Engineer: The target is a phage tail assembly chaperone from an unclassified Pseudomonas, possibly just one domain of it.

Target sequence: MKYFYSAKTNGAYIDALNTVMPDDAVEISKKTYVNLFTVPINGTVGPGKDGLPIVIAASGPTDDEIFAREREWRDRELLRSDGVVARHRDQVEVGEATTLTGVQYKSLQSYRSQLRNWPEQKEFPILSSRPIAPDWLAAQIE

Starting minibinder: MTYEELQEEHRRLRLRLVYEEISFGLRIELYEYDDGTWSIRAFADGPPVFIGPFATREEADRARLEYLRILHDLLFGPLPQ

Computed backbone of the complex, before any changes:
């Protein structure tokens, strides 16, 4: 089985699965194919001067990209805990025994308040300064 | 037909994503073109592996399963001596 790369398409091909390929396709080793196209890499793949694939190391993200990604993390944390809050409120409203204790519910709401305020803190977007989730929260996510 | 001629023809066609999965950490996408042909793209964080084209959904599904078998052998096959 043979593996190919095309600089024109910046894509990989396998002879057993492709009846046609770009006319610039060059054969690459199995090792190169695995390392560049089947596993995560730190960077991007692009053509070298000889038409073979090379790793182009990631230039670090811009400040705007860092801030956007950190805000996305914050939004996902709020989203994943929304159901836990809703369940507790529904249980209280109908007089059912709550899954969370009152202390746990207060800790969750404190965490969510810290999340909402996170982009405004001077430590934002430093990962080590993120609001810390209650350790029991992961077990409650549905 | 050359690859370039095929690609020019496919640029004129509409395509839709019909099926997708994540297997071995790769996103595998199955596309149908307006002319009834099919293709697959497979990728992680980088550029795609291109697979196809195929005349039928059945051929594309067989190629997808064969690709998964190839991946399994590449990732978990015997270590070199």
């Amino acid at each position: 089985m043979k593996y190919f790369y095309s600089a024109k398409t910046n894509g990989a091909y396998i002879d057993a699965l492709n009846t046609v390929m770009p006319d610039d396709a060059v054969e690459i080793s199995k090792k190169t194919y695995v390392n560049l196209f089947t596993v995560p890499i730190n960077g991007t793949v692009g053509p070298g001067k000889d038409g073979l694939p090379i790793v182009i190391a990631a230039s670090g993200p811009t400040d705007d990209e860092i801030f956007a990604r950190e805000r996305e993390w914050r939004d996902r944390e709020l989203l994943r805990s929304d159901g836990v809050v809703a369940r507790h409120r529904d249980q209280v409203e109908v007089g059912e025994a709550t899954t969370l204790t009152g202390v746990q519910y207060k800790s969750l709401q404190s965490y969510r308040s810290q999340l909402r305020n996170w982009p405004e803190q001077k430590e934002f977007p430093i990962l080590s300064s993120r609001p810390i989730a209650p350790d029991w929260l992961a077990a409650q996510i549905e | 037909m050359t690859y370039e001629e095929l690609q020019e023809e496919h640029r004129r066609l509409r395509l839709r994503l019909v099926y997708e999965e994540i297997s071995f950490g790769l996103r595998i996408e199955l596309y149908e073109y307006d002319d009834g042909t099919w293709s697959i793209r497979a990728f992680a964080d980088g550029p795609p592996v291109f697979i196809g084209p195929f005349a039928t959904r059945e051929e594309a599904d067989r190629a997808r399963l064969e690709y998964l078998r190839i991946l399994h052998d590449l990732l978990f096959g015997p270590l070199p001596q």

Analyst: All structures and binding effects here are computed predictions, not experimental measurements.

Engineer: How would you categorise the binder mutation I51->W: affinity-enhancing, reducing or neutral?

Analyst: Strongly affinity-reducing, by prediction. I51 sits in the binder's fourth strand, against target L17. Tryptophan yields no reliable bound structure, perhaps because its bulky rings cannot fit there.

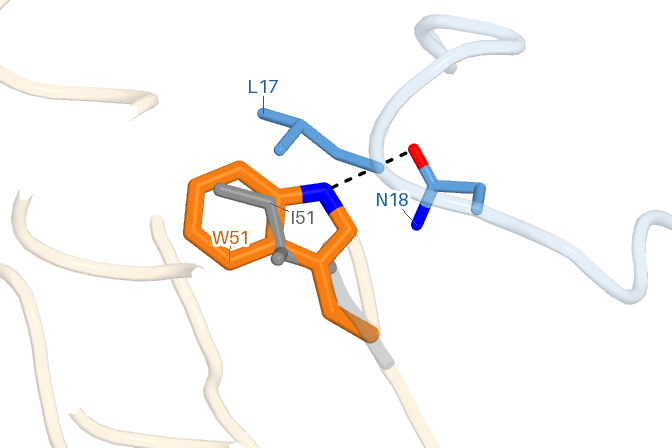
I51->W near target L17 and N18, with the old side chain gray, the new one orange and target residues blue. These views use one predicted model apiece and draw its polar contacts as dashes; some don't hold up in repeat predictions, and the text doesn't count them.

Engineer: What's the likely effect of V49->L with Y67->P?

Analyst: Likely a large loss in binding. V49, in that same strand, touches target A12 and Y33. Y67, in the second helix, rests on target I14 and L17 and hydrogen-bonds to Y33. The candidate has no dependable placement. Proline could disrupt the helix, but leucine may share the blame.

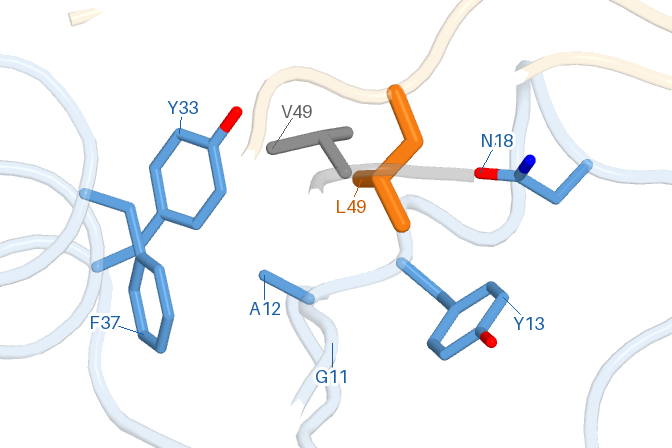
V49->L near target A12, Y13, Y33 and F37.

Engineer: Does I70->K leave the target bound more firmly?

Analyst: No, far less firmly in the model. I70, on the second helix, lies against target M1 and L17. With lysine, the complex becomes uncertain, plausibly because this greasy patch favors isoleucine's branched hydrocarbon over a flexible, charged chain.

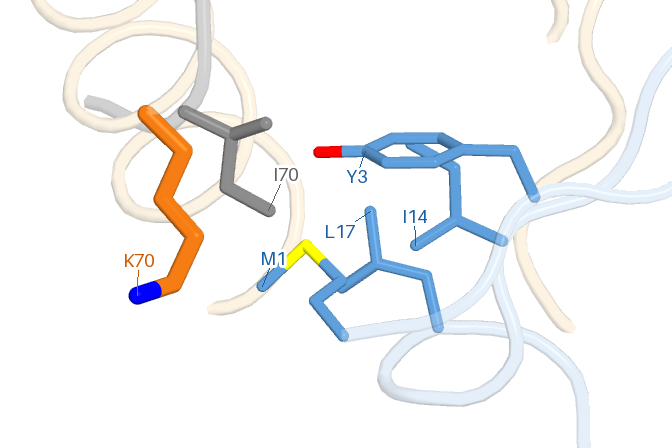
I70->K laid onto the earlier pose, near target M1, Y3, I14 and L17.

Engineer: What happens to binding with P47->M and F50->W?

Analyst: Predicted binding decreases. Loop residue P47 nestles against target N10, F37 and V45. Strand residue F50 covers target G11 and Y13, while its backbone hydrogen-bonds to A12 and N18. Both replacements are larger and might crowd the interface, but no trustworthy pose emerges to show it.

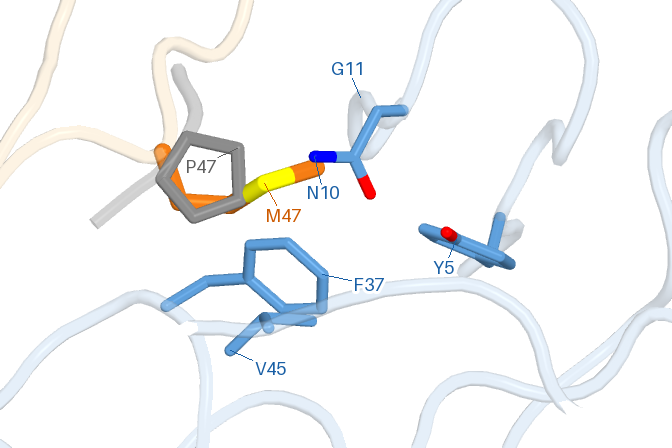
P47->M laid onto the earlier pose, near target N10, F37 and V45.

Engineer: Would binding suffer with P53->A and I70->V?

Analyst: Yes, it is predicted to suffer badly, with no convincing complex. Loop residue P53 only grazes target T19 and V20. Alanine may loosen that loop, or the shorter valine may cover target M1 and L17 less well than I70.

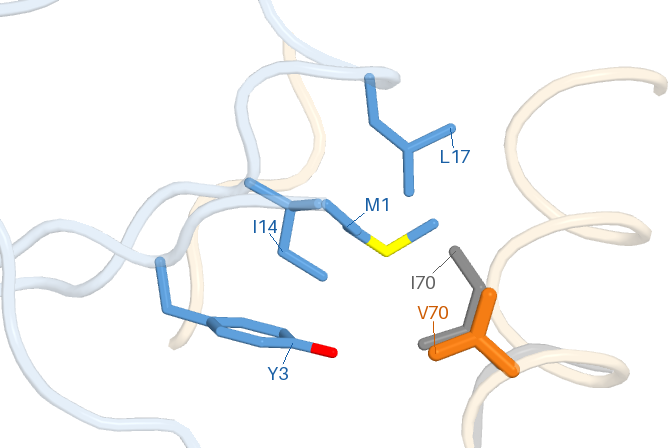
I70->V laid onto the earlier pose, near target M1, I14 and L17.

Engineer: Which category does F50->L fall into?

Analyst: Sharply affinity-reducing, as computed, and the binder's placement is unresolved. Leucine is still hydrophobic, so the surface at target G11 and Y13 seems to want a flat ring of phenylalanine's size.

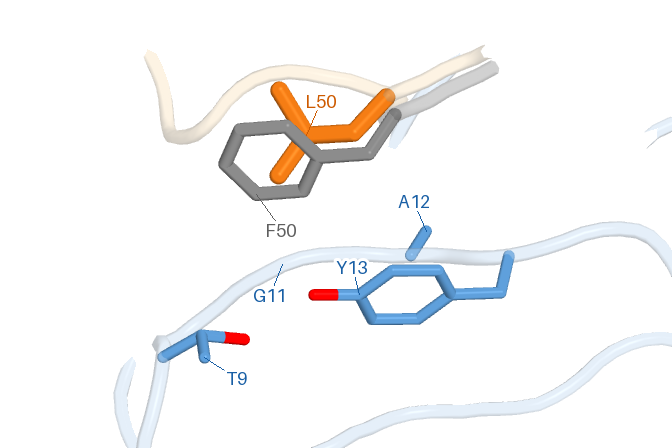
F50->L near target T9, G11, A12 and Y13.

Engineer: What should I expect from E20->V with F43->Y?

Analyst: Likely a gain in binding, so this becomes the working design. These positions, in the first and third strands, make no lasting target contact before or after. Binder L26 eases off target T38, and binder Y67 loses its hydrogen bond to target Y33. The contacts don't explain the gain, though valine generally suits strands.

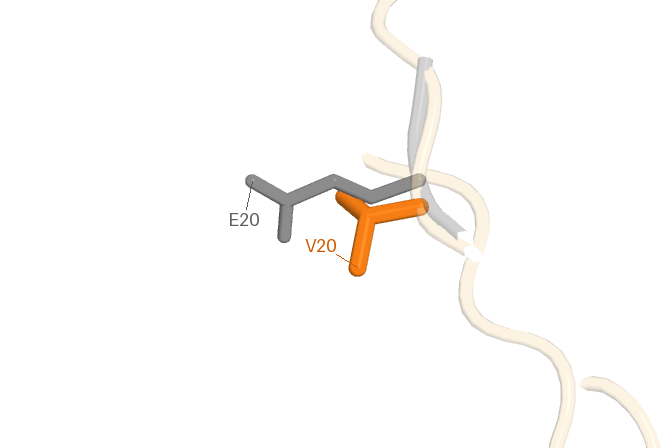
E20->V, with no target residue close enough to draw.

Engineer: Do H10->R and L30->S give a firmer hold than the working design?

Analyst: Yes, a firmer predicted hold, and both carry forward. Neither position, in the first helix and second strand respectively, engages the target with either residue. Binder Y3 even loses its hydrogen bond to target Y13, so the benefit has no evident source at the interface.

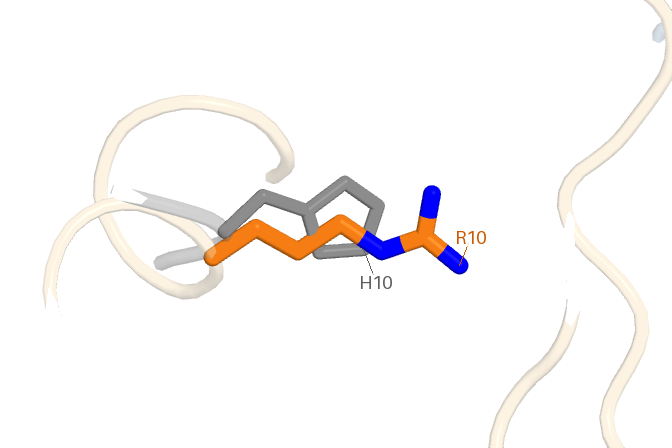
H10->R, with no target residue near enough to show.

Engineer: Suppose we introduce L79->R. What happens?

Analyst: Modelled binding stays about the same, and the working design keeps leucine. Neither side chain settles on the target from this tail position, which may be why the charge matters little.

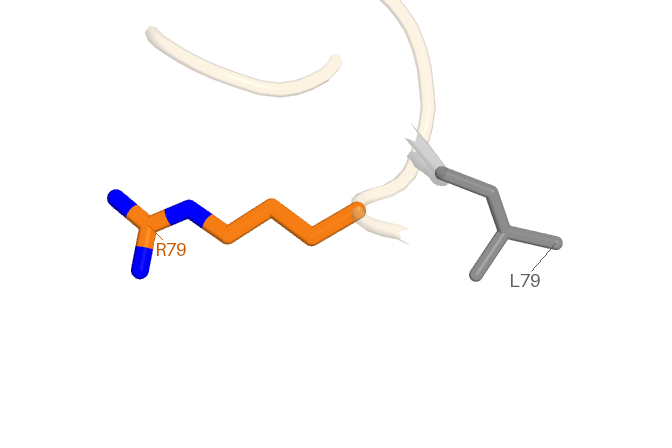
L79->R, with no target residue within drawing range.

Engineer: Would P47->S with L75->A hurt binding?

Analyst: Yes, binding is expected to suffer. Serine keeps target F37 and V45 and hydrogen-bonds to V45's backbone, but loses N10. On the second helix, alanine gives up L75's contact with target T38. Binder L26 and D45 pick up target T38 and P40 respectively, apparently without compensating.

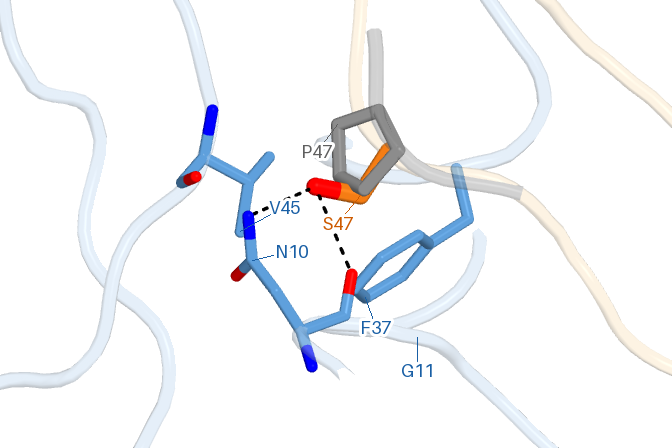
P47->S near target N10, G11, F37 and V45.

Engineer: How would you categorise V49->F with I51->L?

Analyst: Heavily affinity-reducing in the prediction, with no reliable docking. The originals meet target A12, Y33 and L17. Valine and isoleucine branch next to the backbone, which favors strands. Every replacement tried at these positions lacks that branch, so strand shape may matter alongside fit.

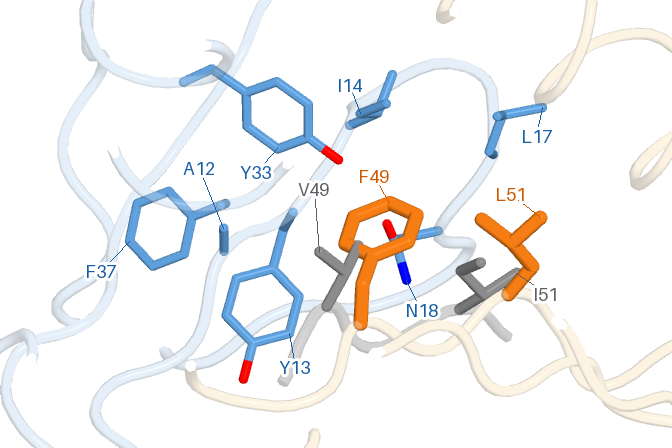
V49->F and I51->L near target A12, L17, Y33 and F37.

Engineer: What's the likely effect of M1->Q with E66->Q?

Analyst: Likely a large loss. Binder M1 only brushes target V20, and glutamine drops that contact. On the second helix, Q66 still touches target L17 as E66 does. However, the binder shifts: its F50 gains target T9, while its Y3 leaves target V20, M21 and P22. That lost packing could explain the drop, though either mutation might trigger it.

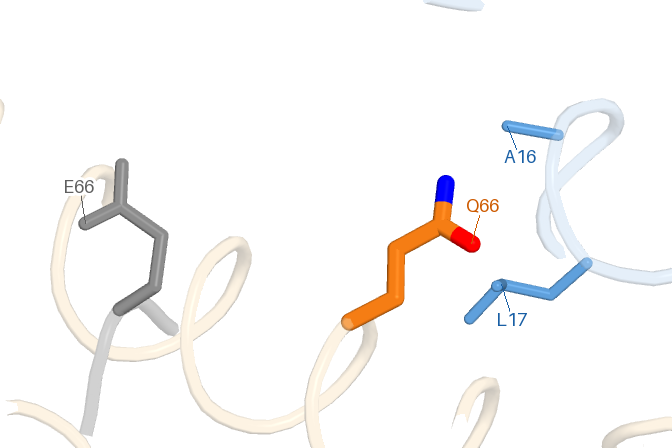
E66->Q near target A16 and L17, with the old binder laid onto the new pose.

Engineer: Is the target held more firmly with P47->D and A63->G?

Analyst: No, much less firmly, by prediction. Aspartate touches target V45 and hydrogen-bonds to its backbone, but abandons N10 and F37. Position 63 skims target L17 either way, though glycine may weaken the second helix. Binder V49 gains target F37 and binder P53 gains V20, seemingly to little benefit.

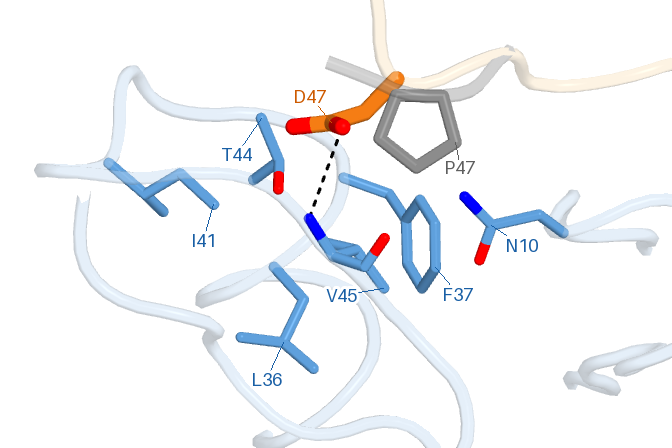
P47->D near target N10, F37 and V45.

Engineer: What happens if we introduce L26->V?

Analyst: Predicted binding increases, and V26 joins the working design. In the second strand, leucine just reaches target F37, whereas valine just reaches T38. The new packing is in a binder loop: A44 meets target T38, and D45 meets P40 and hydrogen-bonds to I41's backbone. The smaller side chain may let that loop settle closer.

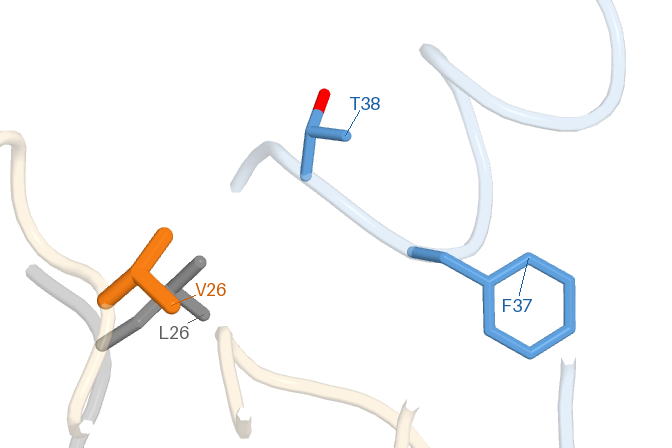
L26->V near target F37 and T38.

Engineer: Would binding suffer with V26->T and L74->Y?

Analyst: Yes, severely in the model. Threonine grazes target T38 as valine does. On the second helix, L74 fits among target Y3, K30, Y33 and V34. Tyrosine keeps these, adds T38 and hydrogen-bonds to target Y3, while binder Y67 regains its bond to Y33. But binder E4, D45 and I70 lose packing on target D23, I41 and I14 respectively. The larger ring may displace the binder, though threonine's polarity could also cost.

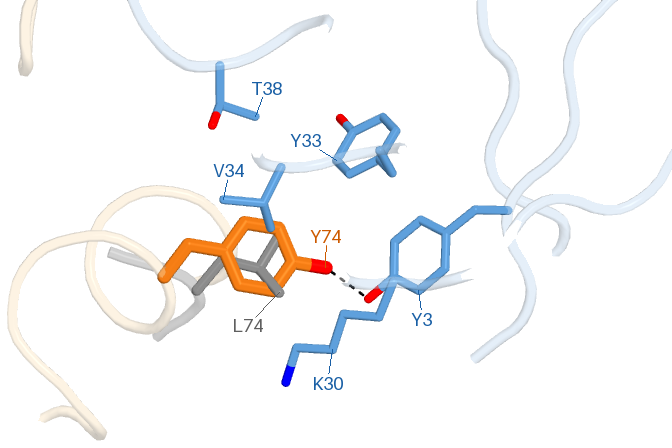
L74->Y near target Y3, K30, Y33, V34 and T38.

Engineer: Which category fits A44->V with F54->Q?

Analyst: Roughly affinity-neutral, as computed, so neither is kept. Valine adds target P40 to alanine's contacts with T38 and V39, but neighboring D45 loses its packing and hydrogen bond at target I41. In another loop, glutamine drops F54's faint touch on target L17. These changes may cancel.

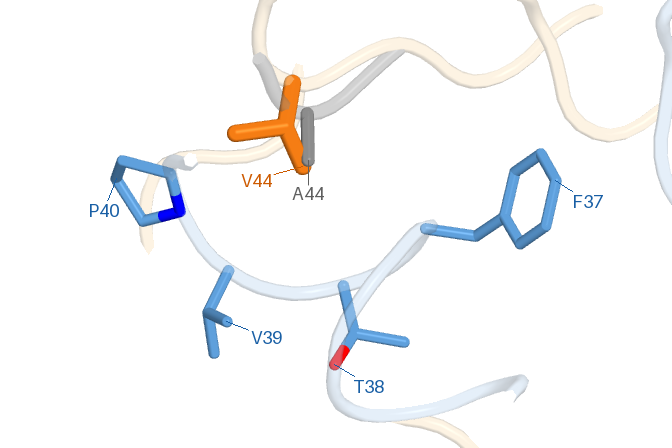
A44->V near target T38, V39 and P40.

Engineer: What's the likely effect of P47->V with L75->N?

Analyst: Likely a large loss in binding. Valine retains proline's contacts with target N10, F37 and V45, and binder Y3 regains its hydrogen bond to target Y13. Asparagine loses only L75's light touch on target T38 and V39. Contacts hardly explain this result; proline's rigidity or leucine's helix preference may matter.

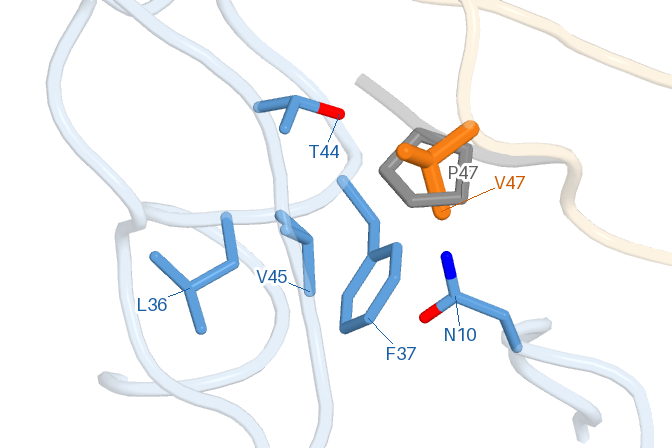
P47->V near target N10, F37 and V45.

Engineer: Which design comes out best overall?

Analyst: The one carrying H10->R, E20->V, L26->V, L30->S and F43->Y. It is predicted to bind far better than the start, with a confidently modelled interface.

Final sequence: MTYEELQEERRRLRLRLVYVEISFGVRIESYEYDDGTWSIRAYADGPPVFIGPFATREEADRARLEYLRILHDLLFGPLPQ

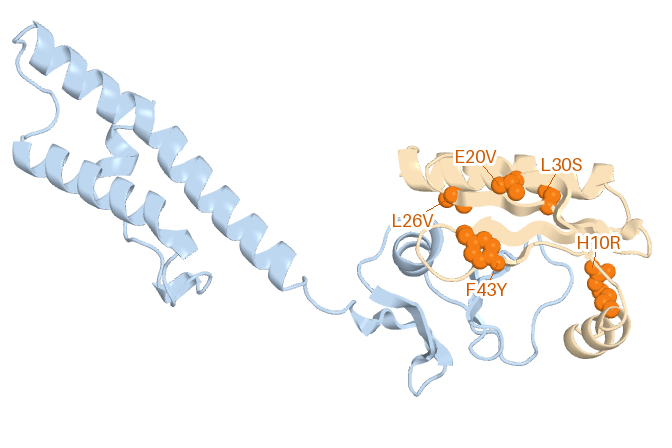
The final complex, target pale blue and binder pale orange, with side chains that differ from the start as orange spheres.

Engineer: What does this target want from a binder?

Analyst: The predictions favor a binder segment, P48 to G52, whose backbone hydrogen-bonds to target A12, L17 and N18. It carries branched V49 and I51, with F50's ring over target G11 and Y13. On the second helix, they favor hydrophobic Y67 and I70 around target I14 and L17, L71 on T38, and L74 by Y33 and V34.

At the edges, binder Y3 covers target V20 to P22, and binder E4 forms a salt bridge with target K8. Compact V26 appears to help A44 and D45 reach target T38 to I41. Proline looks preferable at 47, beside target F37 and V45, although it is never replaced alone.

The predictions argue against tryptophan at 51, leucine at 50, lysine at 70, and trusting an extra hydrogen bond when packing is lost. The favored designs leave the central contact residues intact and vary positions at or beyond the interface's rim.